# A minibinder against a bacterial DUF1905 domain-containing protein

A phenylalanine set between two glycines in a loop is the most distinctive residue of this site on the target, a bacterial DUF1905 domain-containing protein. Beside it, strands present a broad aromatic surface, bordered by arginines, lysines and an aspartate. Every complex described here is a computed model, and every outcome is a prediction drawn from such models, with nothing measured.

Target sequence: MDAFEIKLKGKVWLYTGGKSSWHFVMLPKGKSRDLRNFFAGMERGFGSLPVEVTIGKTTWRTSIFPDSKEGAYLLPLKAAVRKSEKIEAGDNVSFLLKILV

Starting binder, a helical chain of 67 residues: MKTIEDKIFEYVDKTLKIIKKEKLTEEETEKIMKELEKKFKKYLEDFGSGIFYKKFRDVIDEIKENQ

A model of the two together, with the target as the first chain:
């Protein structure tokens, strides 16, 4: 079983819909295309890929989700991670992404 | 091994394909979204709800662009 692991940087943005908002990091479009091609046929629900993510001292498991409008994967940032690492919308974050397929 | 969240996302993805094929109105699509969100919210993490909303919004926009 080979691990696929990459270091990336991205800006945290706030997605708003109705009365709610969510935080995402958009993966670079080029890397997103590479991941889509490399992992074609291994996707989960919504075309997602399961991942383990490390930002600073925090490591957690989640999924990245393809966004057809941007042509990129979105990495959700749950509230617990944001609180632990003091992340806010507009911040630039560096993260280690391990694909768990 | 698929999680309960994965199964929910797959179900919703099939629903979105039907919505797009049938070209439902924004109102009809939002009603379906709210019903499914209410049904599945307890099984989804916070980010799952946001992804849910975004997928439905994207389909609404796509239908409008093809009119």
């Amino acid at each position: 079983m080979d691990a696929f692991e990459i270091k990336l940087k991205g800006k945290v943005w706030l997605y708003t819909g109705g009365k709610s908002s969510w935080h995402f990091v958009m993966l670079p479009k080029g890397k997103s295309r590479d991941l889509r091609n490399f992992f074609a046929g291994m996707e989960r629900g919504f075309g997602s890929l399961p991942v383990e993510v490390t930002i600073g001292k925090t490591t957690w498991r989640t999924s990245i989700f393809p966004d057809s409008k941007e042509g990129a994967y979105l990495l959700p940032l749950k509230a617990a991670v944001r609180k632990s690492e003091k992340i806010e919308a507009g911040d630039n974050v560096s993260f280690l992404l391990k694909i768990l397929v | 091994m698929k999680t309960i969240e994965d199964k929910i996302f797959e179900y919703v993805d099939k629903t979105l394909k039907i919505i797009k094929k049938e070209k439902l109105t924004e109102e009809e699509t939002e009603k379906i979204m709210k019903e499914l969100e209410k049904k599945f919210k307890k099984y989804l993490e916070d980010f799952g709800s946001g992804i849910f909303y975004k997928k439905f919004r994207d389909v609404i926009d796509e239908i409008k662009e093809n009119q």

In the starting model, binder helix 1 lays Phe9, Val12 and Asp13 against that loop phenylalanine, target Phe46, while binder Asp6 pairs with target Arg44. Helix 3 covers the strands, with binder Phe47 and Ile51 on target Phe65, and binder Tyr53 and Lys54 on target Tyr15. All mutations are in the binder. Each mutant is made from the incumbent, the best design so far, and compared with it.

## Helix 3 and the charged rim

Phe52Asp with Asp58Glu, both in helix 3, ranks far worse than the starting design. Originally, binder Phe52 only grazes target Phe46, and binder Asp58 forms a salt bridge with target Lys69 while lying near the like charge of target Asp67. The mutant cannot be placed reliably on the target, so its contacts are unknown. Trading an aromatic ring for a charge may disturb the binder's own packing, but the effects of the two mutations cannot be separated.

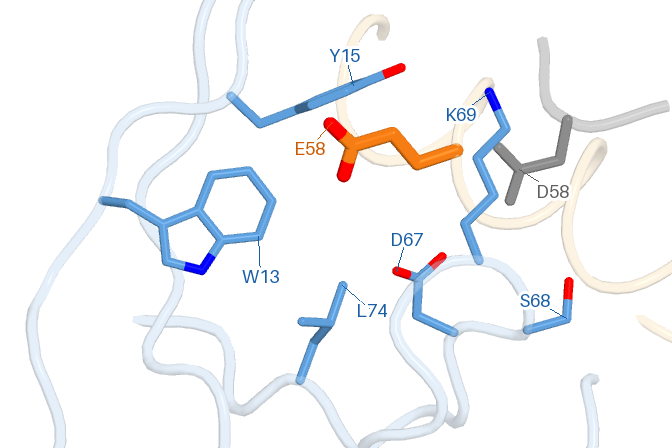
Asp58Glu, laid onto the earlier pose, with the old side chain gray, the new one orange and target residues, including Asp67 and Lys69, blue. Each close-up shows one of several predicted models, with close polar atoms joined by dashes; the description keeps to bonds found in a majority of the models.

Ile51Val is predicted to diminish binding greatly. From helix 3, the isoleucine reaches into a cluster of target rings, Phe24, Phe46 and Phe65. Valine keeps the branching and is just one carbon smaller, yet the mutant has no dependable binding mode. A plausible reading is that the cluster needs the full reach of isoleucine.

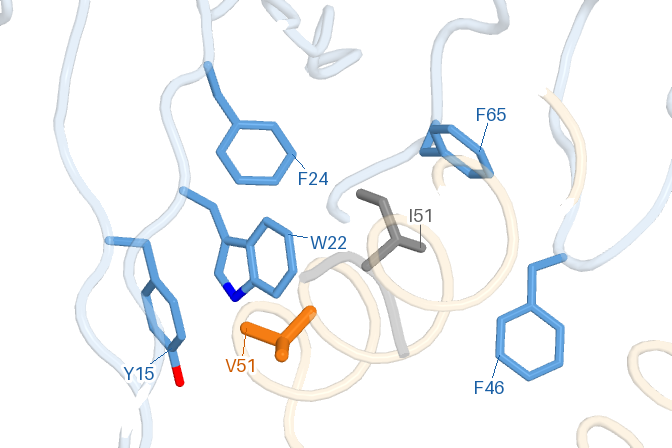
Ile51Val among target Tyr15, Trp22, Phe24, Phe46 and Phe65.

With Glu5Lys, in helix 1, predicted affinity is much lower. Binder Glu5 has no persistent partner on the target, and the mutant's position is uncertain, so the contacts do not explain the result. The charge reversal could be unwelcome near a site with so many basic residues, though that is conjecture.

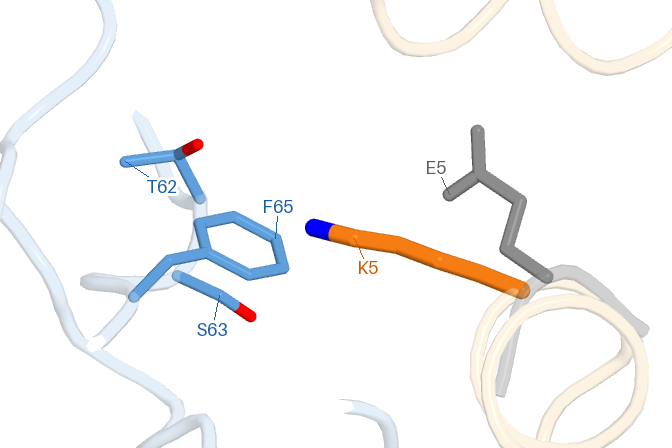
Glu5Lys, superimposed on the earlier pose, with target Thr62, Ser63 and Phe65.

Asp61Glu ranks worse than the incumbent. The aspartate, toward the end of helix 3, makes a salt bridge with target Lys69. Glutamate carries the same charge on a longer, more flexible arm, which may suit that pairing less well, but the mutant complex is too uncertain to show whether the bridge survives.

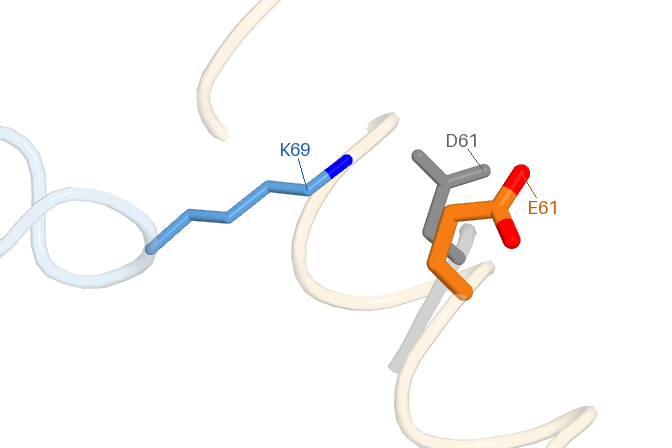
Asp61Glu beside target Lys69.

Together, Glu10Gln and Ile51Asn are predicted to be strongly deleterious. Binder Glu10, in helix 1, merely brushes target Gly45, whereas Ile51 lies among the target's phenylalanines. No trustworthy pose emerges. A polar amide would find few hydrogen-bond partners among those rings, and the valine result also points to position 51, although a contribution from Glu10Gln cannot be excluded. The starting design remains the incumbent.

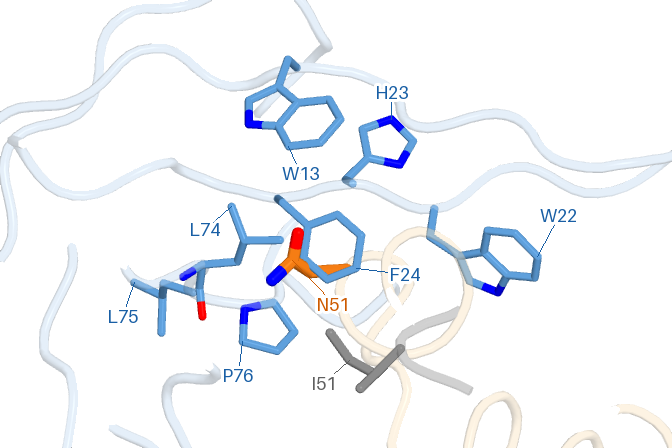
Ile51Asn, laid onto the earlier pose, with target residues including Trp22, Phe24, Leu74 and Pro76.

## The Phe46 loop and the aromatic strands

Val12Ala is expected to enhance affinity, and the mutant becomes the incumbent. This helix 1 position rests against target Phe46 both before and after the mutation. A methyl group is evidently enough to keep the contact. Alanine also favors a helix more than valine does, so the gain may come from a steadier helix or an easier fit against the ring.

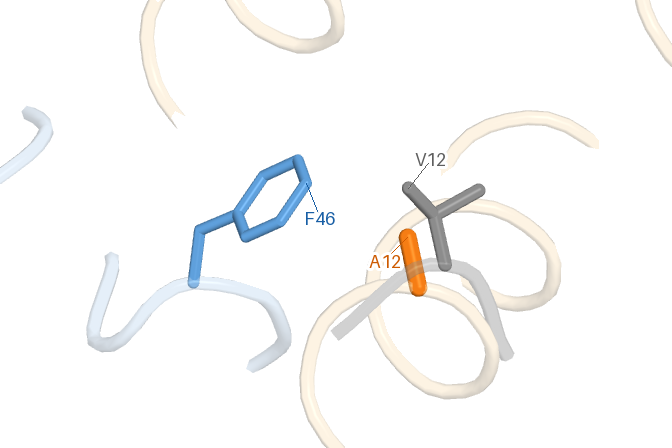
Val12Ala next to target Phe46.

The helix 3 pair Phe47Asp and Phe52Trp ranks far worse. In the incumbent, binder Phe47 lies against target Trp22 and Pro76, and binder Phe52 has only a glancing contact with target Phe46. The mutant finds no well-defined place on the target. A carboxylate on a nonpolar patch could be costly, as could a larger ring at position 52, and neither is tested alone.

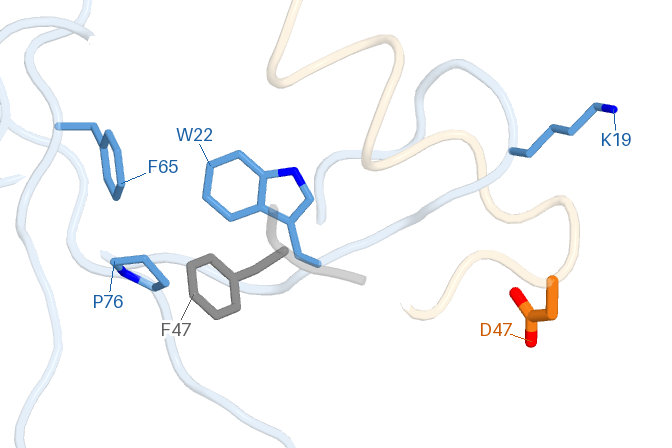
Phe47Asp, overlaid on the earlier pose, with target Lys19, Trp22, Phe65 and Pro76.

Predicted affinity is lower for Ile51Met combined with Lys55Arg. Binder Ile51 contacts target Trp22 and Phe65 in the incumbent, while methionine contacts Phe46 and Phe65. One turn along helix 3, arginine stays against target Phe46 as lysine does, but its hydrogen bond goes to the backbone of Phe46 instead of that of target Pro66. Both mutations preserve the general chemistry, so the loss may reflect altered shape at either position.

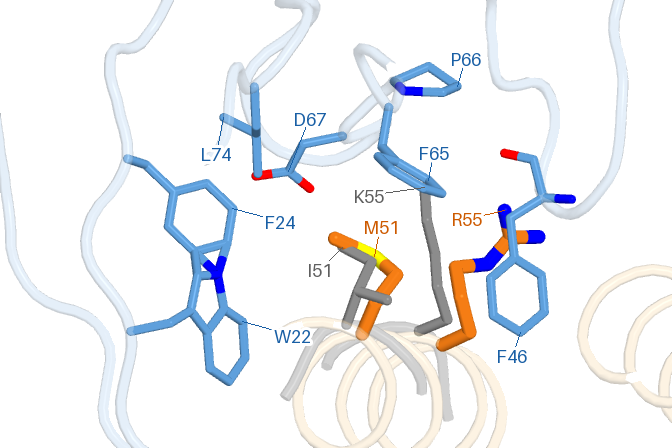
Ile51Met and Lys55Arg with target residues including Trp22, Phe46, Phe65 and Pro66.

Phe47Ala is predicted to boost binding greatly, and it joins Val12Ala in the incumbent. The ring at the start of helix 3 had rested on target Trp22 and Pro76, whereas the alanine touches target Lys78. Target Trp22 now forms hydrogen bonds with binder Ser49 and the backbone of binder Asp46. Binder Ile51 exchanges target Trp22 for Phe24, and binder Tyr53 loses its contact with target Gly18.

The likely explanation is that the bulky ring kept its neighbors from settling onto the target. A large hydrophobic residue can make contacts of its own and still stand in the way of a more favorable arrangement.

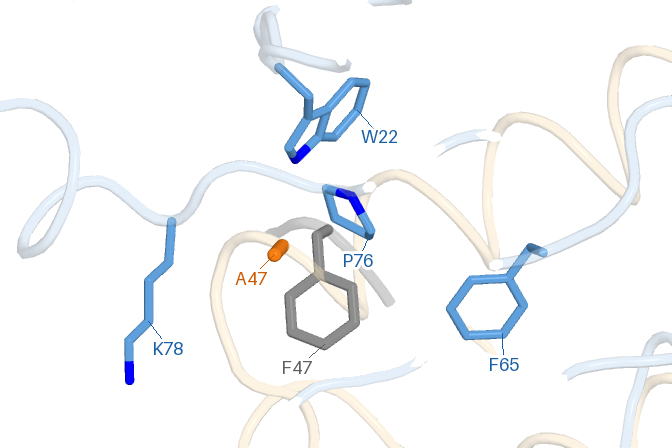
Phe47Ala with target Trp22, Phe65, Pro76 and Lys78.

## The Arg44 and Lys78 edges

Asp6Glu is predicted to be neutral and is not carried forward. Either acid at this helix 1 position forms a salt bridge with target Arg44. The long arginine side chain can presumably accommodate the extra methylene.

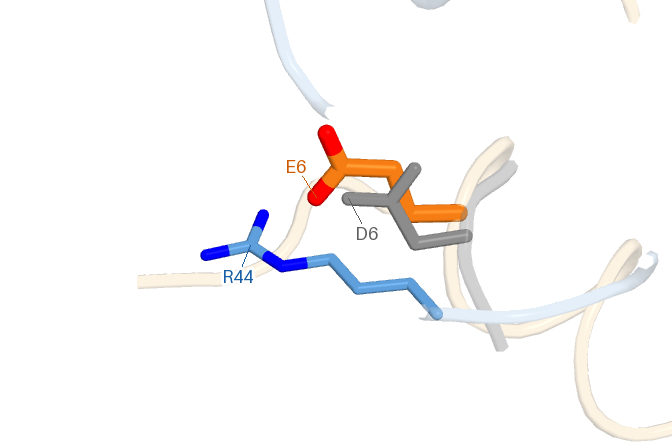
Asp6Glu opposite target Arg44.

Glu45Asp with Gly48Leu ranks better, and both mutations pass into the incumbent. Neither original residue has a lasting contact with the target. Now binder Asp45, in the loop before helix 3, lies against target Lys78, and binder Leu48, within the helix, covers target Phe65 and Pro76. Binder Asp46 gains a contact with target Ala79 and a salt bridge with target Arg82, while giving up its backbone hydrogen bond to target Trp22. Elsewhere, binder Asp6 adds packing against target Arg44, binder Phe9 leaves target Gly45, and binder Ile51 leaves target Phe46.

Leucine plausibly fills nonpolar space that glycine left empty and steadies the helix, while aspartate suits a lysine neighbor. Because they arrive together, the credit belongs to the pair.

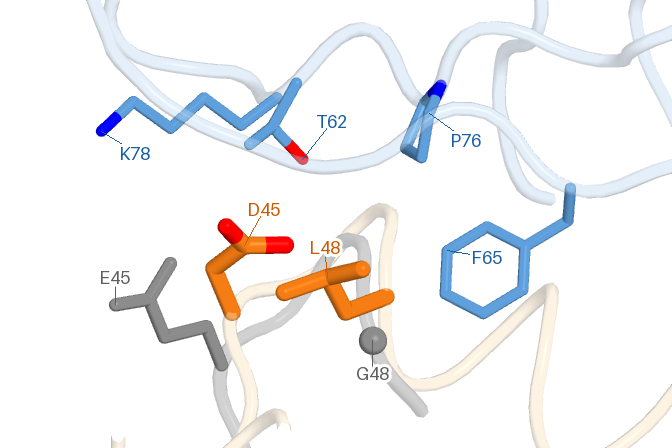
Gly48Leu and Glu45Asp with target Thr62, Phe65, Pro76 and Lys78.

## Helix 1 along the target loop

Asp13Leu is expected to reduce affinity sharply. In the incumbent, binder Asp13 sits against target Gly45 and Phe46 and makes a hydrogen bond to the Phe46 backbone. A leucine side chain cannot make that bond, and it keeps no regular contact with the target. The binder shifts, separating its Asp6 from target Arg44 and its Phe9 from target Phe65. New contacts, from binder Glu5 to target Phe46 and from binder Glu37 to target Gly18 and Lys19, do not compensate. The aspartate appears to hold helix 1 in register with the loop.

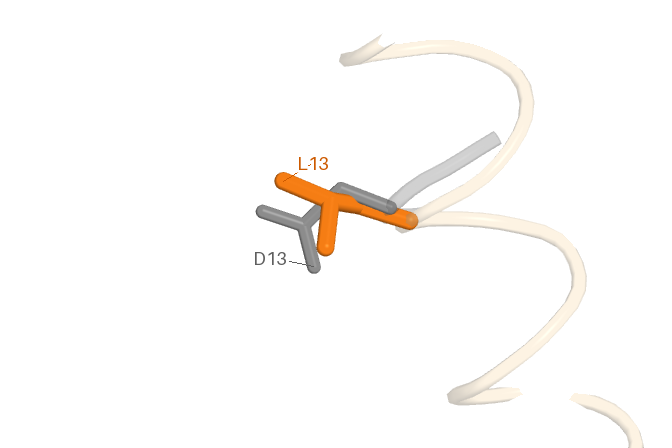
Asp13Leu, with the old binder laid onto the new pose and no target residue near enough to be drawn.

Asp13Thr ranks far worse than the incumbent. Threonine is small and polar, but it only skims target Phe46 and does not reproduce the backbone hydrogen bond. Binder Asp6 again parts from target Arg44, and binder Leu48 from target Pro76, although binder Phe9 reaches target Gly45 and binder Glu37 bonds to target Lys19 and Ser20. Polarity alone seems insufficient, which suggests that the charge or geometry of the carboxylate matters.

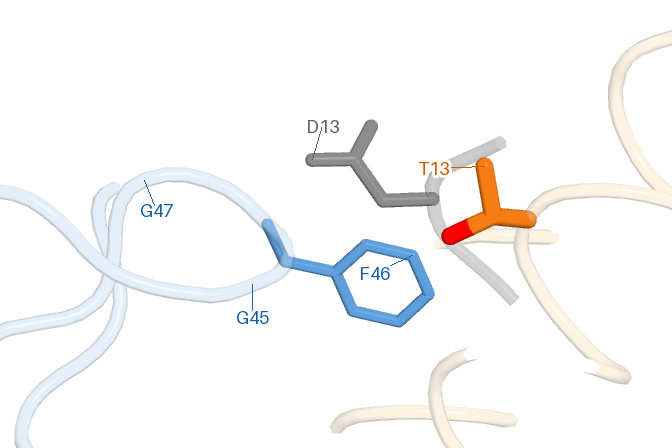
Asp13Thr alongside target Gly45, Phe46 and Gly47.

For Phe9Asp, predicted affinity is far lower. The binder's ring spans target Phe46 and Phe65, linking the loop to the strand surface. Aspartate touches target Gly45 and Phe46 but no longer reaches Phe65. Binder Asp13 also loses target Gly45, and binder Leu48 loses target Pro76. In return, binder Phe52 meets target Phe46 and binder Tyr53 bonds to the backbone of target Gly18. The cost probably comes from removing aromatic packing and leaving a charge in its place.

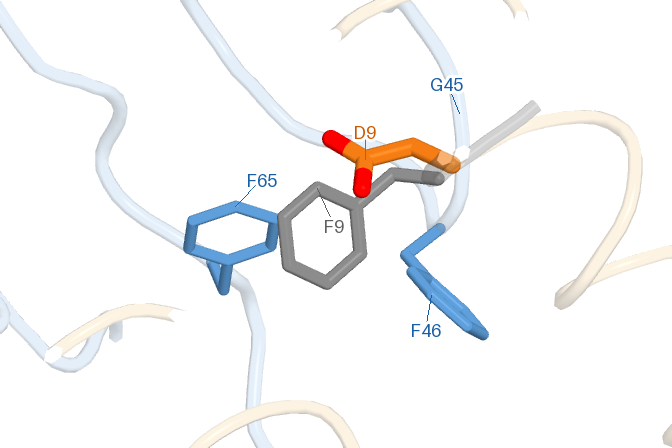
Phe9Asp with target Gly45, Phe46 and Phe65.

## Helix 3 across the strands

Arg57Lys ranks about level with the incumbent, which stays in place. Arginine and lysine both make only marginal contact with target Tyr15. With the charge preserved at such a peripheral position, the interface has little apparent reason to prefer either.

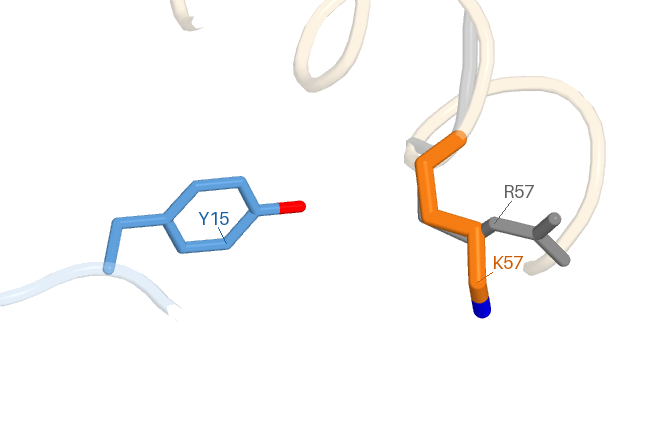
Arg57Lys near target Tyr15.

Ala47Tyr with Lys54Asn is predicted to diminish binding severely. In the incumbent, binder Ala47 fits against target Pro76, Leu77 and Lys78. Binder Lys54 runs along target Trp13, Tyr15 and Leu74 and forms a salt bridge with target Asp67. The mutant's placement is unresolved. Tyrosine restores bulk where removing it helped, and asparagine lacks both the length and the charge of lysine, so either or both could be responsible.

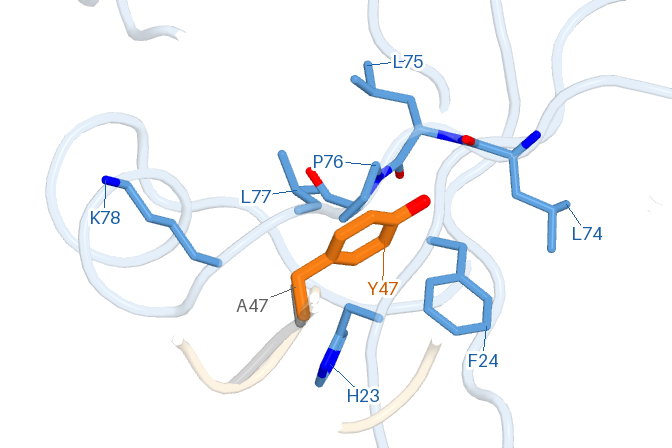
Ala47Tyr, laid onto the earlier pose, with target residues including Phe24, Pro76, Leu77 and Lys78.

Lys55Tyr leaves predicted affinity essentially unchanged and is not adopted. Tyrosine keeps the contact with target Phe46 and the hydrogen bond to the backbone of target Pro66, and it adds packing against target Phe65. Meanwhile, target Trp22 switches its hydrogen bond from binder Ser49 to the backbone of binder Asp46. Lysine and tyrosine each offer a long nonpolar body with a donor at the tip, which may explain why they serve equally well.

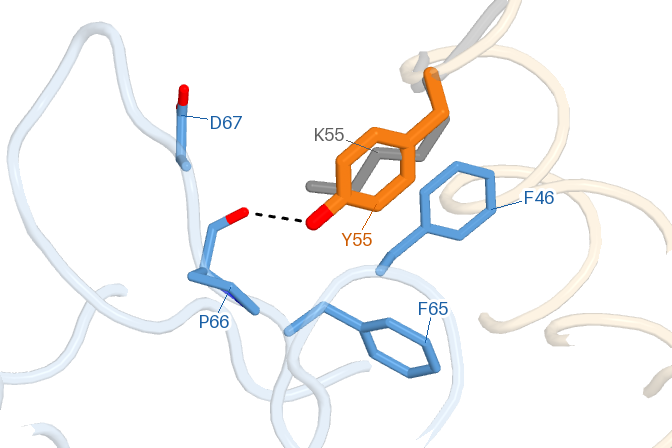
Lys55Tyr with target Phe46, Phe65, Pro66 and Asp67.

## The acidic residues of helix 1

Asp13Ile is predicted to be highly deleterious. Isoleucine keeps neither the aspartate's packing against target Gly45 and Phe46 nor its hydrogen bond to the loop backbone. Binder Asp6 loses target Arg44 and binder Phe9 loses target Phe65, while binder Glu37 picks up hydrogen bonds to target Lys19 and Ser20. The resemblance to the leucine and threonine mutants supports the idea that Asp13 positions the rest of helix 1.

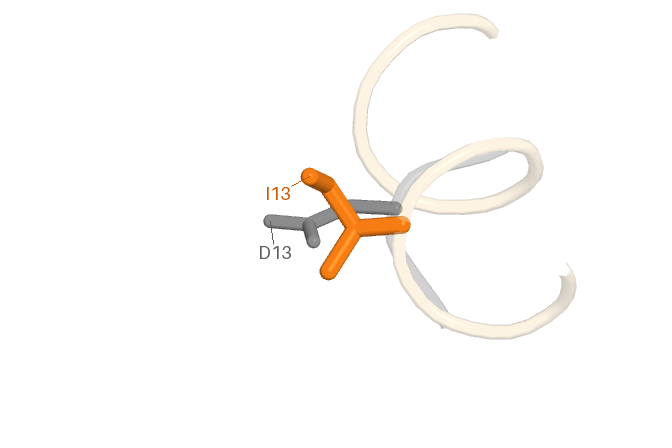
Asp13Ile, with the old binder superimposed on the new pose and no target residue within drawing range.

Asp6Glu, now in the background containing Glu45Asp and Gly48Leu, ranks about the same, and the incumbent keeps its aspartate. Glutamate retains the salt bridge with target Arg44 without the additional packing that aspartate makes. Across both backgrounds, the charge pairing seems to matter more than the length of the side chain.

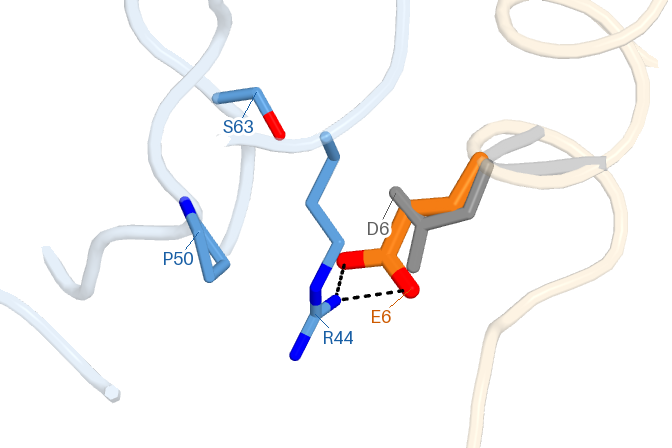
Asp6Glu with target Arg44, Pro50 and Ser63.

## The interface as a whole

The best design overall carries Val12Ala, Glu45Asp, Phe47Ala and Gly48Leu. It ranks far better than the starting design, and its interface is modeled with confidence.

Final binder: MKTIEDKIFEYADKTLKIIKKEKLTEEETEKIMKELEKKFKKYLDDALSGIFYKKFRDVIDEIKENQ

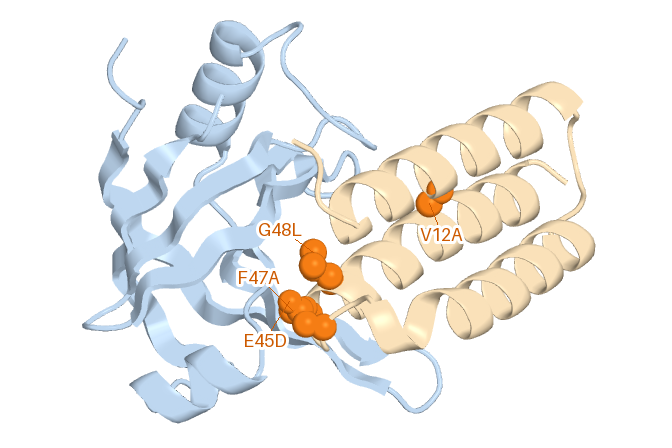
The whole final complex, with the target pale blue, the binder pale orange and the side chains that differ from the start shown as orange spheres.

The predictions favor a binder that surrounds target Phe46 while also engaging the backbone of its loop. On binder helix 1, this means an aromatic ring at position 9, a small alanine at 12 and an aspartate at 13, with Leu16 adding nonpolar contact. Either acid at position 6 can pair with target Arg44.

Over the strands, the favored binder has alanine at 47 and isoleucine at 51, the latter against target Phe24, Phe65, Leu74 and Pro76. Binder Leu48 and Asp45 are favored as a pair, and the acidic loop faces target Lys78 and Arg82. Binder Ser49, Tyr53 and Lys54 engage the area around target Trp22 and Tyr15, although no single mutation tests their worth. Position 55 accepts lysine or tyrosine, each able to bond to the backbone of target Pro66, and position 57 accepts arginine or lysine.

The predictions argue against replacing binder Asp13 with a hydrophobic residue or threonine, putting an acid at position 9, shortening Ile51, or returning a bulky ring to position 47. They also disfavor lysine at 5 and glutamate at 61, for reasons the models leave unclear. Hydrophobic bulk appears to help on this aromatic site only where there is room for it and where it does not displace a hydrogen bond to the loop.